Biochemist: The target is a response regulator receiver protein from Thermaceae.

Target sequence: MVDATSPPILVVSPSPTLKAQLELLVEELGLRWVSFSQAQEGLEFLKEHTPAAIILDEGLNPDAFAIAGRLKMIKRLRDVPLVLLVSEQNERTTITAEVSRVDHLLPKPIDRRRLKSLLRSLAHPRSENPLVD

Starting minibinder sequence: MSFEELENNPENYLDSPAGQVIFAEFLKVLEAEALIKRAESGKMSAKKAIKEMEELLEEMKGLSKDTKQQVKDFLKYLEELEEEEEEEE

Co-folded model of the target and the binder:
Amino acid sequence: MVDATSPPILVVSPSPTLKAQLELLVEELGLRWVSFSQAQEGLEFLKEHTPAAIILDEGLNPDAFAIAGRLKMIKRLRDVPLVLLVSEQNERTTITAEVSRVDHLLPKPIDRRRLKSLLRSLAHPRSENPLVD
Amino acid sequence: MSFEELENNPENYLDSPAGQVIFAEFLKVLEAEALIKRAESGKMSAKKAIKEMEELLEEMKGLSKDTKQQVKDFLKYLEELEEEEEEEE
């Protein structure tokens, strides 16, 4: 009941497998999710809703980094935690993530423990936001 | 549509293909500026930054001449920075 009123984690990825993995991870944390396969669907959702966090797949078309940068220009969405999943984490993707203002750049394949820990801290920030309690 | 228009009305253009194209091109300029900053701060050598800038230019083949020229000017600046580092006494 309380979970139904909390803002969901938004997941956008063209990969059915990755979406299923992320949905399960979010559910294991007791959190809600909304997922889409196409960038357009996620953008339409974001025009009307403010999610608790955003997870983007580098495989999105158009460019996921450009999407992230545009979301960070919107005051309502700027402070929403944004995670971008990349095929390769290197200096170039680090620079691009920095200039796009991506909050968390994580490599694929997904490290379940690392991602669960991150999502838990984003949904229940004990030191930054005690509103959950 | 210009970047300034996108910057002033980002939410209005969120579902616009034009806004996506404009920001994607602008992102290349931001990457180039970040390379300059890394070279100037010493986080990256001027030689390494030059290599990265050249690779960035290769990715920009389909972009506007003005944007490519801007990045070429950054490359020239890095080349001057590299020369100063090598001649420093």

Structural biologist: Every structure and outcome here is computed rather than measured.

Biochemist: The first trial makes two replacements in the binder, F23D and L56F. Are they a predicted gain or loss for binding?

Structural biologist: A large loss against the parent, meaning the best design so far. Phe23, in the binder's second helix, lies against the target's Ala66, Gly69, Arg70 and Met73, while Leu56 only grazes its Arg92. The variant has no reliable pose. Swapping a ring for a charge on that largely nonpolar patch is probably costly, but L56F may contribute.

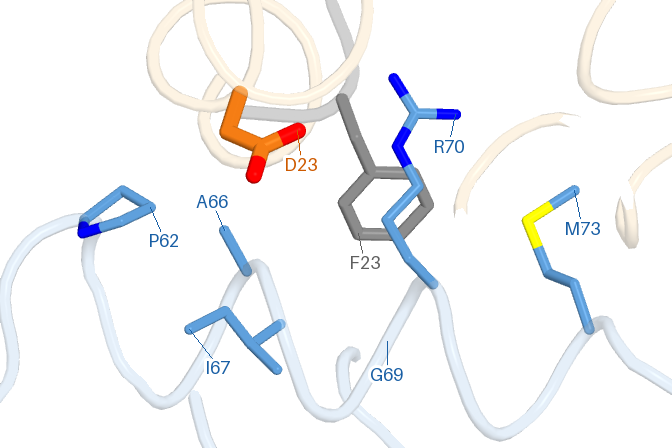
F23D near the target's Ala66, Gly69, Arg70 and Met73, with the old side chain gray, the new one orange and target residues blue. The close-ups each come from a single predicted structure, whose polar contacts are dashed; the text follows the consensus of the predictions, so the two can differ.

Biochemist: How does K48Y affect the modelled bound state?

Structural biologist: It is destabilised. Lys48, in the binder's third helix, forms a salt bridge with the target's Glu91, whereas tyrosine finds no lasting contact. The binder's Leu27 also leaves the target's Val99 and Ser100. The lost charge pair is a plausible cause.

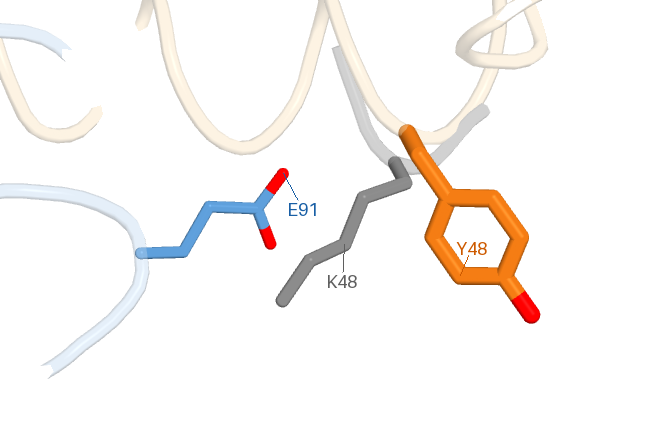
K48Y beside the target's Glu91.

Biochemist: How do E11R and L30I alter the predicted interaction?

Structural biologist: It is greatly diminished, and the binder cannot be placed with confidence. In the parent, the loop residue Glu11 touches the target's Ile74 and pairs with its Arg76, while Leu30 rests on its Val99. Arginine facing arginine could repel, though the two replacements cannot be separated.

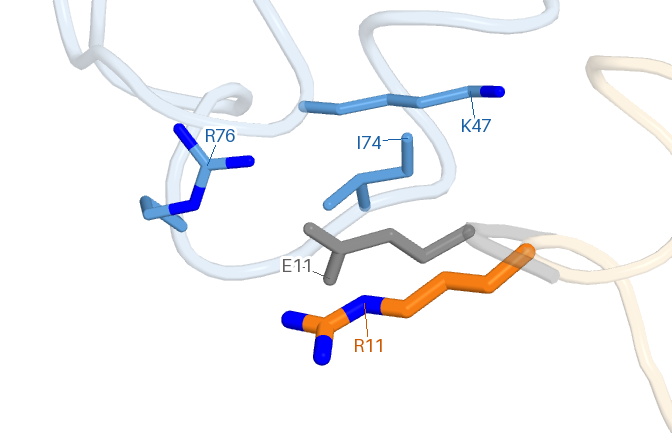
E11R with the target's Lys47, Ile74 and Arg76.

Biochemist: True or false: L30M with E31S gives a weaker predicted binder.

Structural biologist: True, much weaker. Methionine still reaches the target's Val99. Glu31, however, has a salt bridge to the target's Arg92 and both packs against and hydrogen-bonds to its Thr96, while serine merely brushes Ile95, Thr96 and Val99 there. The binder's Glu55 picks up Arg92, evidently without compensating. Serine may be too small, but L30M could share the blame.

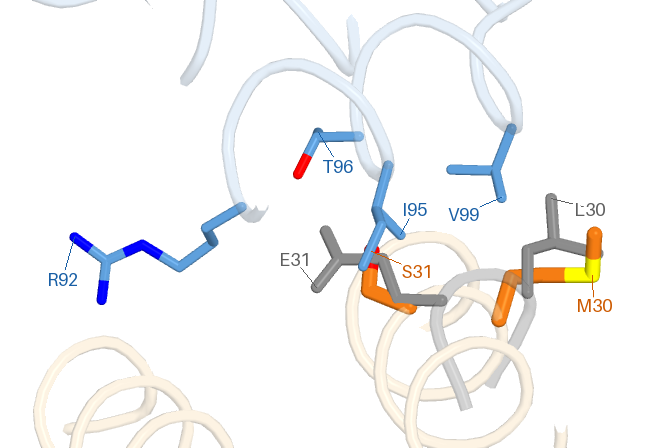
E31S and L30M with the target's Arg92, Ile95, Thr96 and Val99.

Biochemist: Does L30E reduce the computed affinity?

Structural biologist: Yes, it seems to fall. Glutamate keeps the contact with the target's Val99, but a carboxylate is presumably a poorer neighbour for valine than leucine is. The binder's Gln20 also loses its hydrogen bond to the backbone of the target's Asp63.

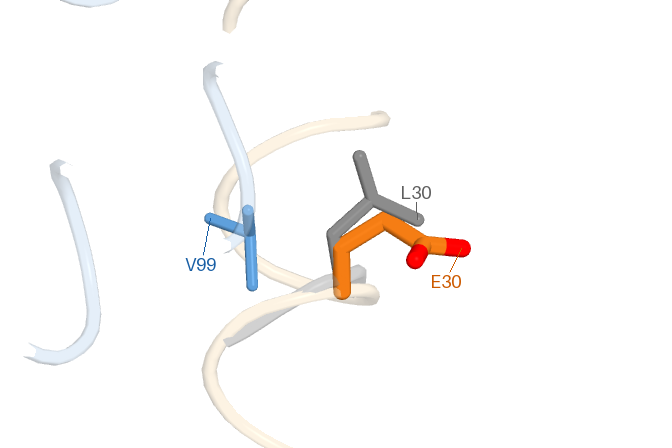
L30E beside the target's Val99.

Biochemist: Would N8A with E31I be a gain or a loss for predicted binding?

Structural biologist: A gain, and this becomes the parent. Position 8, in the first helix, has no stable target contact either way. Ile31 gives up glutamate's salt bridge and hydrogen bond but packs against the target's Arg92 and Thr96. The gain comes despite Gln20 losing its bond to the target's Asp63, and Leu27 leaving its Val99 and Ser100. Nonpolar packing may suit position 31, though alanine could also help by favoring a helix.

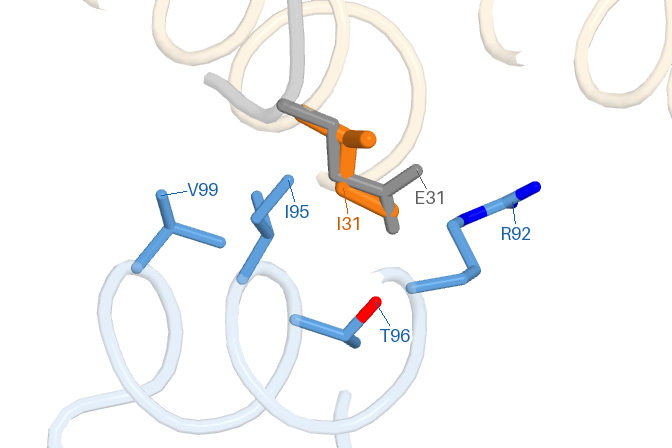
E31I with the target's Arg92, Ile95, Thr96 and Val99.

Biochemist: What does R38W do to the modelled bound state?

Structural biologist: It is strongly destabilised, with no dependable pose. Arg38, in the second helix, forms salt bridges with the target's Glu91 and Glu98 and lies along its Ile95. Tryptophan cannot pair with those acids, and its rigid bulk may fit poorly.

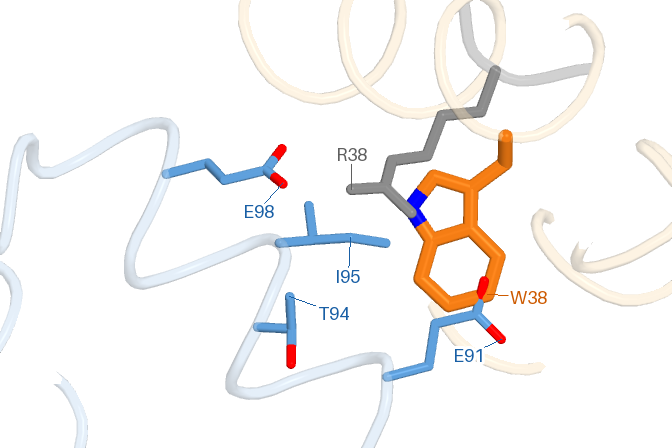
R38W, laid onto the parent's pose, with the target's Glu91, Thr94, Ile95 and Glu98.

Biochemist: How does G19A change the predicted interaction?

Structural biologist: It is enhanced, so the parent now carries N8A, G19A and E31I. Both glycine and alanine only skim the target's Arg70. The binder's Gln20 regains its bond to the backbone of the target's Asp63, while Leu14 loses the target's Leu71. I infer that alanine steadies the second helix, since glycine's flexibility makes helix formation costlier.

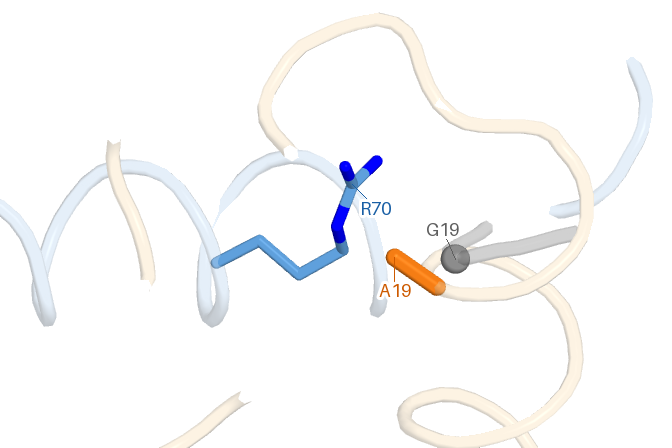
G19A beside the target's Arg70.

Biochemist: True or false: R38W weakens predicted binding in this new parent.

Structural biologist: True, and by a lot. This time there is a pose, with tryptophan against the target's Ile95 and Glu98, and the binder's Phe3 reaching the target's Met73. Arginine's salt bridges are gone, and the ring's packing apparently makes a poor substitute for what arginine offers.

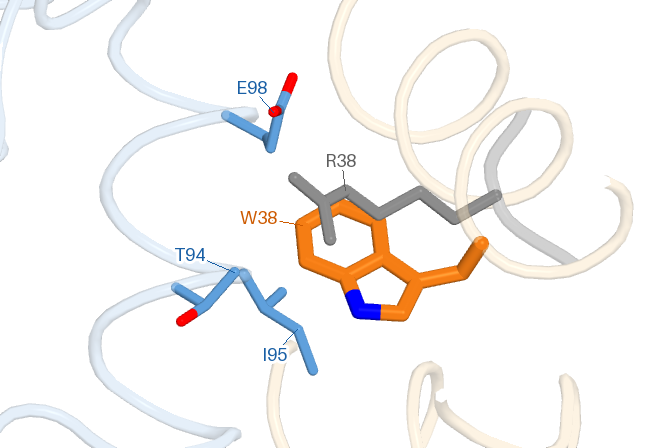
R38W, with the parent laid onto the new pose, near the target's Thr94, Ile95 and Glu98.

Biochemist: Do E7F and E59Q lower the computed affinity?

Structural biologist: Yes, it appears to drop. Phe7 sits on the target's Met73, just as glutamate does. Gln59, in the third helix, loses glutamate's salt bridge and hardly reaches the target's Arg92, which pairs with the binder's Glu52 instead and parts from Ile31. That rearrangement may be the cost, but neither replacement is tested alone.

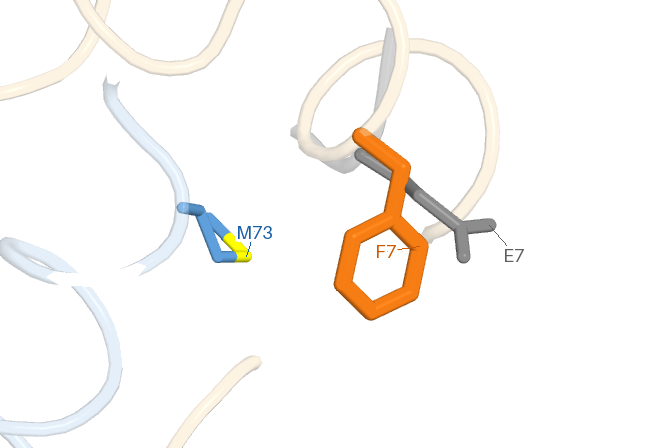
E7F beside the target's Met73.

Biochemist: Is Q20H a predicted gain or loss for binding?

Structural biologist: Neither, so the parent stays. Gln20 contacts the target's Pro62 and Arg70, and hydrogen-bonds to Arg70 and the Asp63 backbone. Histidine drops those bonds but packs against Pro62, Ala66, Ile67 and Arg70. Broader packing seems to balance the lost polar contacts.

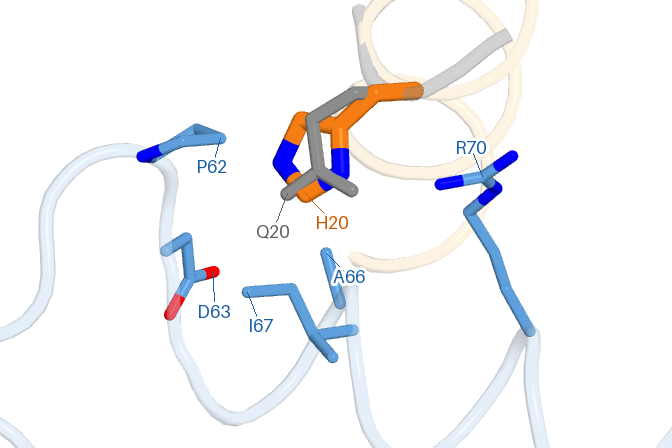
Q20H with the target's Pro62, Asp63, Ala66, Ile67 and Arg70.

Biochemist: How would you characterise the modelled bound state after D15L?

Structural biologist: It is destabilised. Asp15, in the binder's loop, forms a salt bridge with the target's Lys47. Leucine instead nestles against Leu43, Leu46, Lys47 and Ile74. Other contacts shift too: the binder's Leu14 gains the target's Met73, while Glu7 and Pro10 lose it, and Pro10 also leaves Ile74. The new packing probably fails to repay the lost charge pair and the disturbed loop.

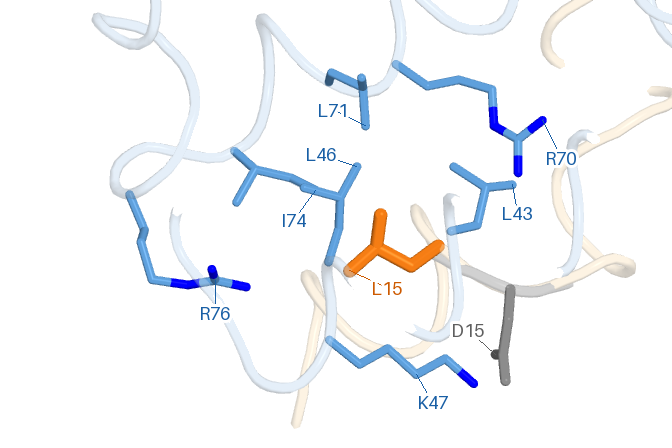
D15L with the target's Leu43, Leu46, Lys47 and Ile74.

Biochemist: State how Y77E alters the predicted interaction.

Structural biologist: It is greatly diminished. Neither residue at this position in the fourth helix holds a target contact, and changes elsewhere, such as Ile31 leaving the target's Arg92, hardly explain so large a drop. Tyr77 might support the binder's own fold.

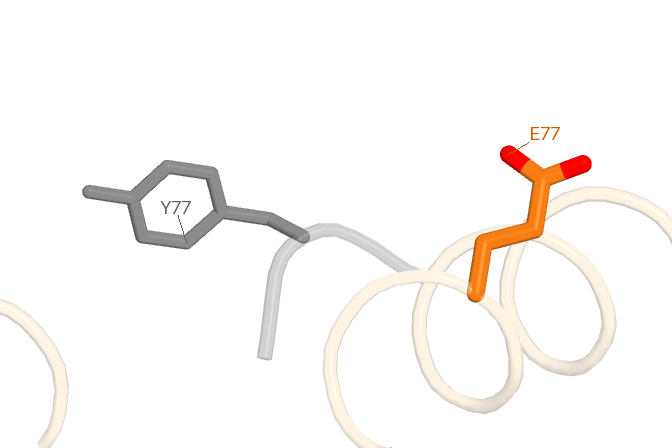
Y77E, with the parent laid onto the new pose and no target residue close enough to draw.

Biochemist: True or false: K28H makes a weaker predicted binder.

Structural biologist: False; its predicted binding barely shifts. Lys28, in the second helix, sits near the like charge of the target's Arg92, and histidine makes no persistent contact. Removing that apparent repulsion brings no clear benefit, so it is probably mild.

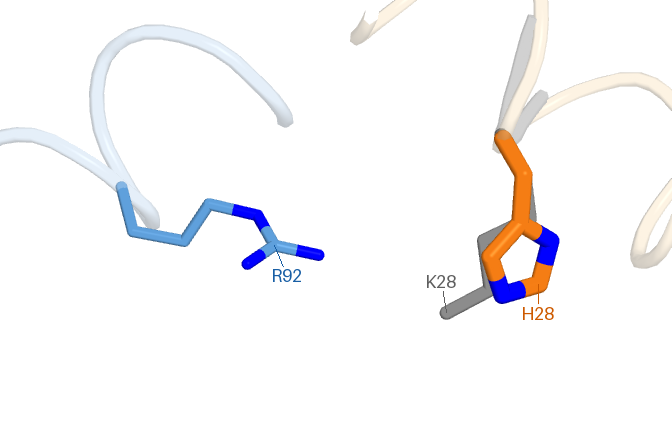
K28H near the target's Arg92.

Biochemist: Do L27H and R38Q reduce the computed affinity?

Structural biologist: No, it seems steady, and neither is kept. His27 retains leucine's contacts with the target's Phe65 and Ala66, exchanging Val99 for a hydrogen bond to Ser100. Gln38 stays on the target's Ile95 without arginine's salt bridges. Those bridges may thus be dispensable, suggesting that tryptophan's trouble is its shape, unless His27 is compensating here.

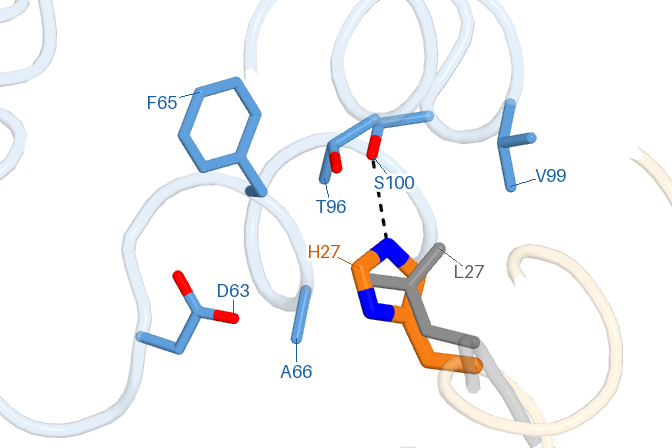
L27H with the target's Phe65, Ala66, Val99 and Ser100.

Biochemist: Would L14V be a gain or a loss for predicted binding?

Structural biologist: Neither one. Like leucine, valine in this loop position meets the target's Leu43, Leu46, Lys47 and Ile74, and keeps the backbone hydrogen bond to its Arg70. The binder's Asp15 shifts toward the target's Leu43 and Glu44. A smaller hydrophobic side chain seems sufficient.

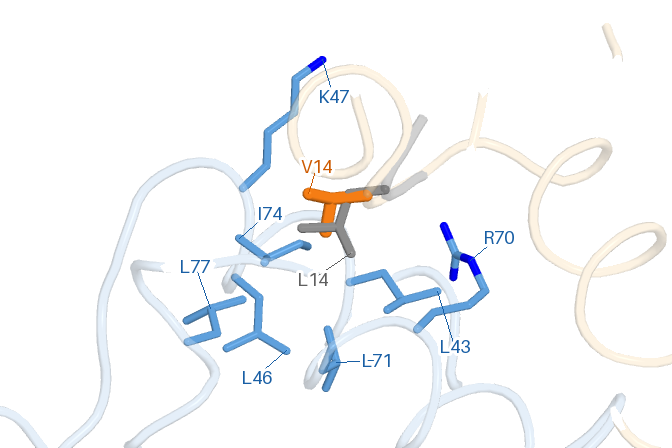
L14V with the target's Leu43, Leu46, Lys47, Arg70 and Ile74.

Biochemist: What is the impact of L14M on the modelled bound state?

Structural biologist: It is essentially unaltered. Methionine loses the target's Ile74 but keeps Leu43, Leu46, Lys47 and the backbone bond to Arg70. This patch appears to accept nonpolar side chains of several shapes.

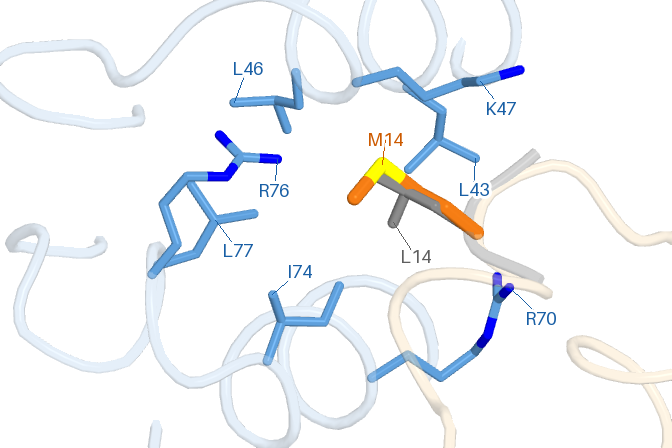
L14M with the target's Leu43, Leu46, Lys47, Arg70 and Ile74.

Biochemist: How do K37R and R38W alter the predicted interaction?

Structural biologist: It is greatly diminished, with no trustworthy pose. Lys37 has no regular target contact in the parent, whereas Arg38 engages the target's Glu91, Ile95 and Glu98. R38W alone is already very damaging, and a neighbouring arginine does not rescue it.

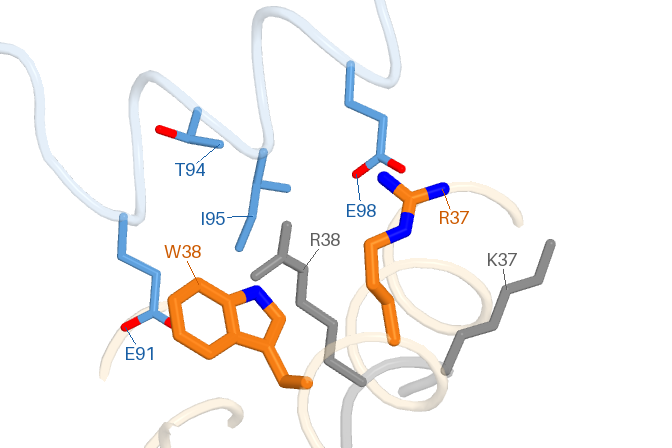
R38W and K37R, laid onto the parent's pose, with the target's Glu91, Thr94, Ile95 and Glu98.

Biochemist: True or false: F23A with R38Y weakens predicted binding.

Structural biologist: True, severely, and no convincing pose emerges. Alanine removes the ring that covers the target's Ala66, Gly69, Arg70 and Met73, while tyrosine puts another aromatic where Arg38 meets the target's Glu91 and Glu98. Either could be responsible.

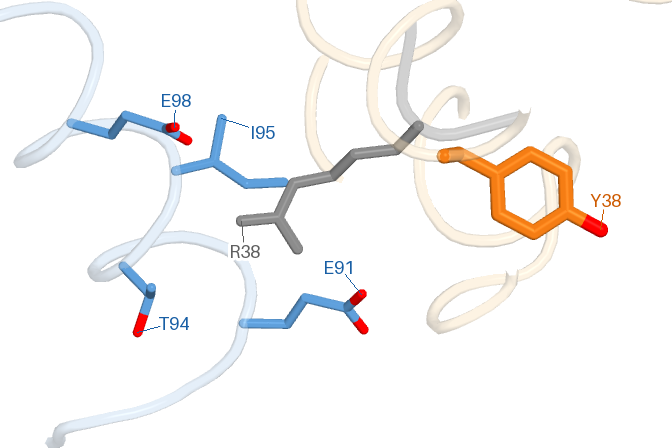
R38Y, laid onto the parent's pose, with the target's Glu91, Thr94, Ile95 and Glu98.

Biochemist: Which design is best overall?

Structural biologist: The one carrying N8A, G19A and E31I. It is predicted to bind better than the start, with a confidently modelled interface.

Final sequence: MSFEELEANPENYLDSPAAQVIFAEFLKVLIAEALIKRAESGKMSAKKAIKEMEELLEEMKGLSKDTKQQVKDFLKYLEELEEEEEEEE

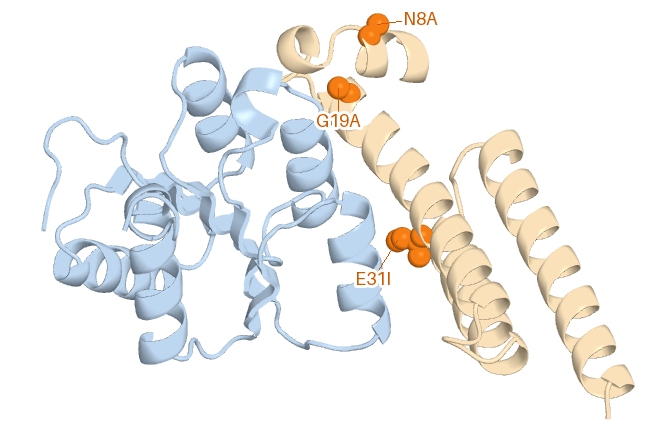
The whole final complex, with the target pale blue, the binder pale orange and side chains that differ from the start as orange spheres.

Biochemist: What does this target want from a binder?

Structural biologist: The predictions favor a nonpolar centre presented by a steady second helix. The binder's Phe23 covers the target's Ala66, Gly69 and Met73, Leu27 meets its Phe65, and Leu30 its Val99. Isoleucine at 31 and alanine at 8 help as a pair, and alanine at 19 beats glycine. In the loop, leucine, valine or methionine at 14 can cover the target's Leu43 and Leu46. Position 20 accepts glutamine or histidine.

Around that centre, the predictions favor complementary charges: the binder's Asp15 with the target's Lys47 and, less certainly, Glu11 with Arg76 and Glu59 with Arg92. Lysine beats tyrosine at 48 in the starting design, although its salt bridge is absent from the final model. Position 38 suits arginine, or possibly glutamine.

They disfavor tryptophan at 38, leucine at 15, and glutamate at 30 or 77, even though Tyr77 lies away from the interface. Aspartate or alanine at 23, serine at 31 and tyrosine at 38 also look risky, though each appears only alongside another replacement.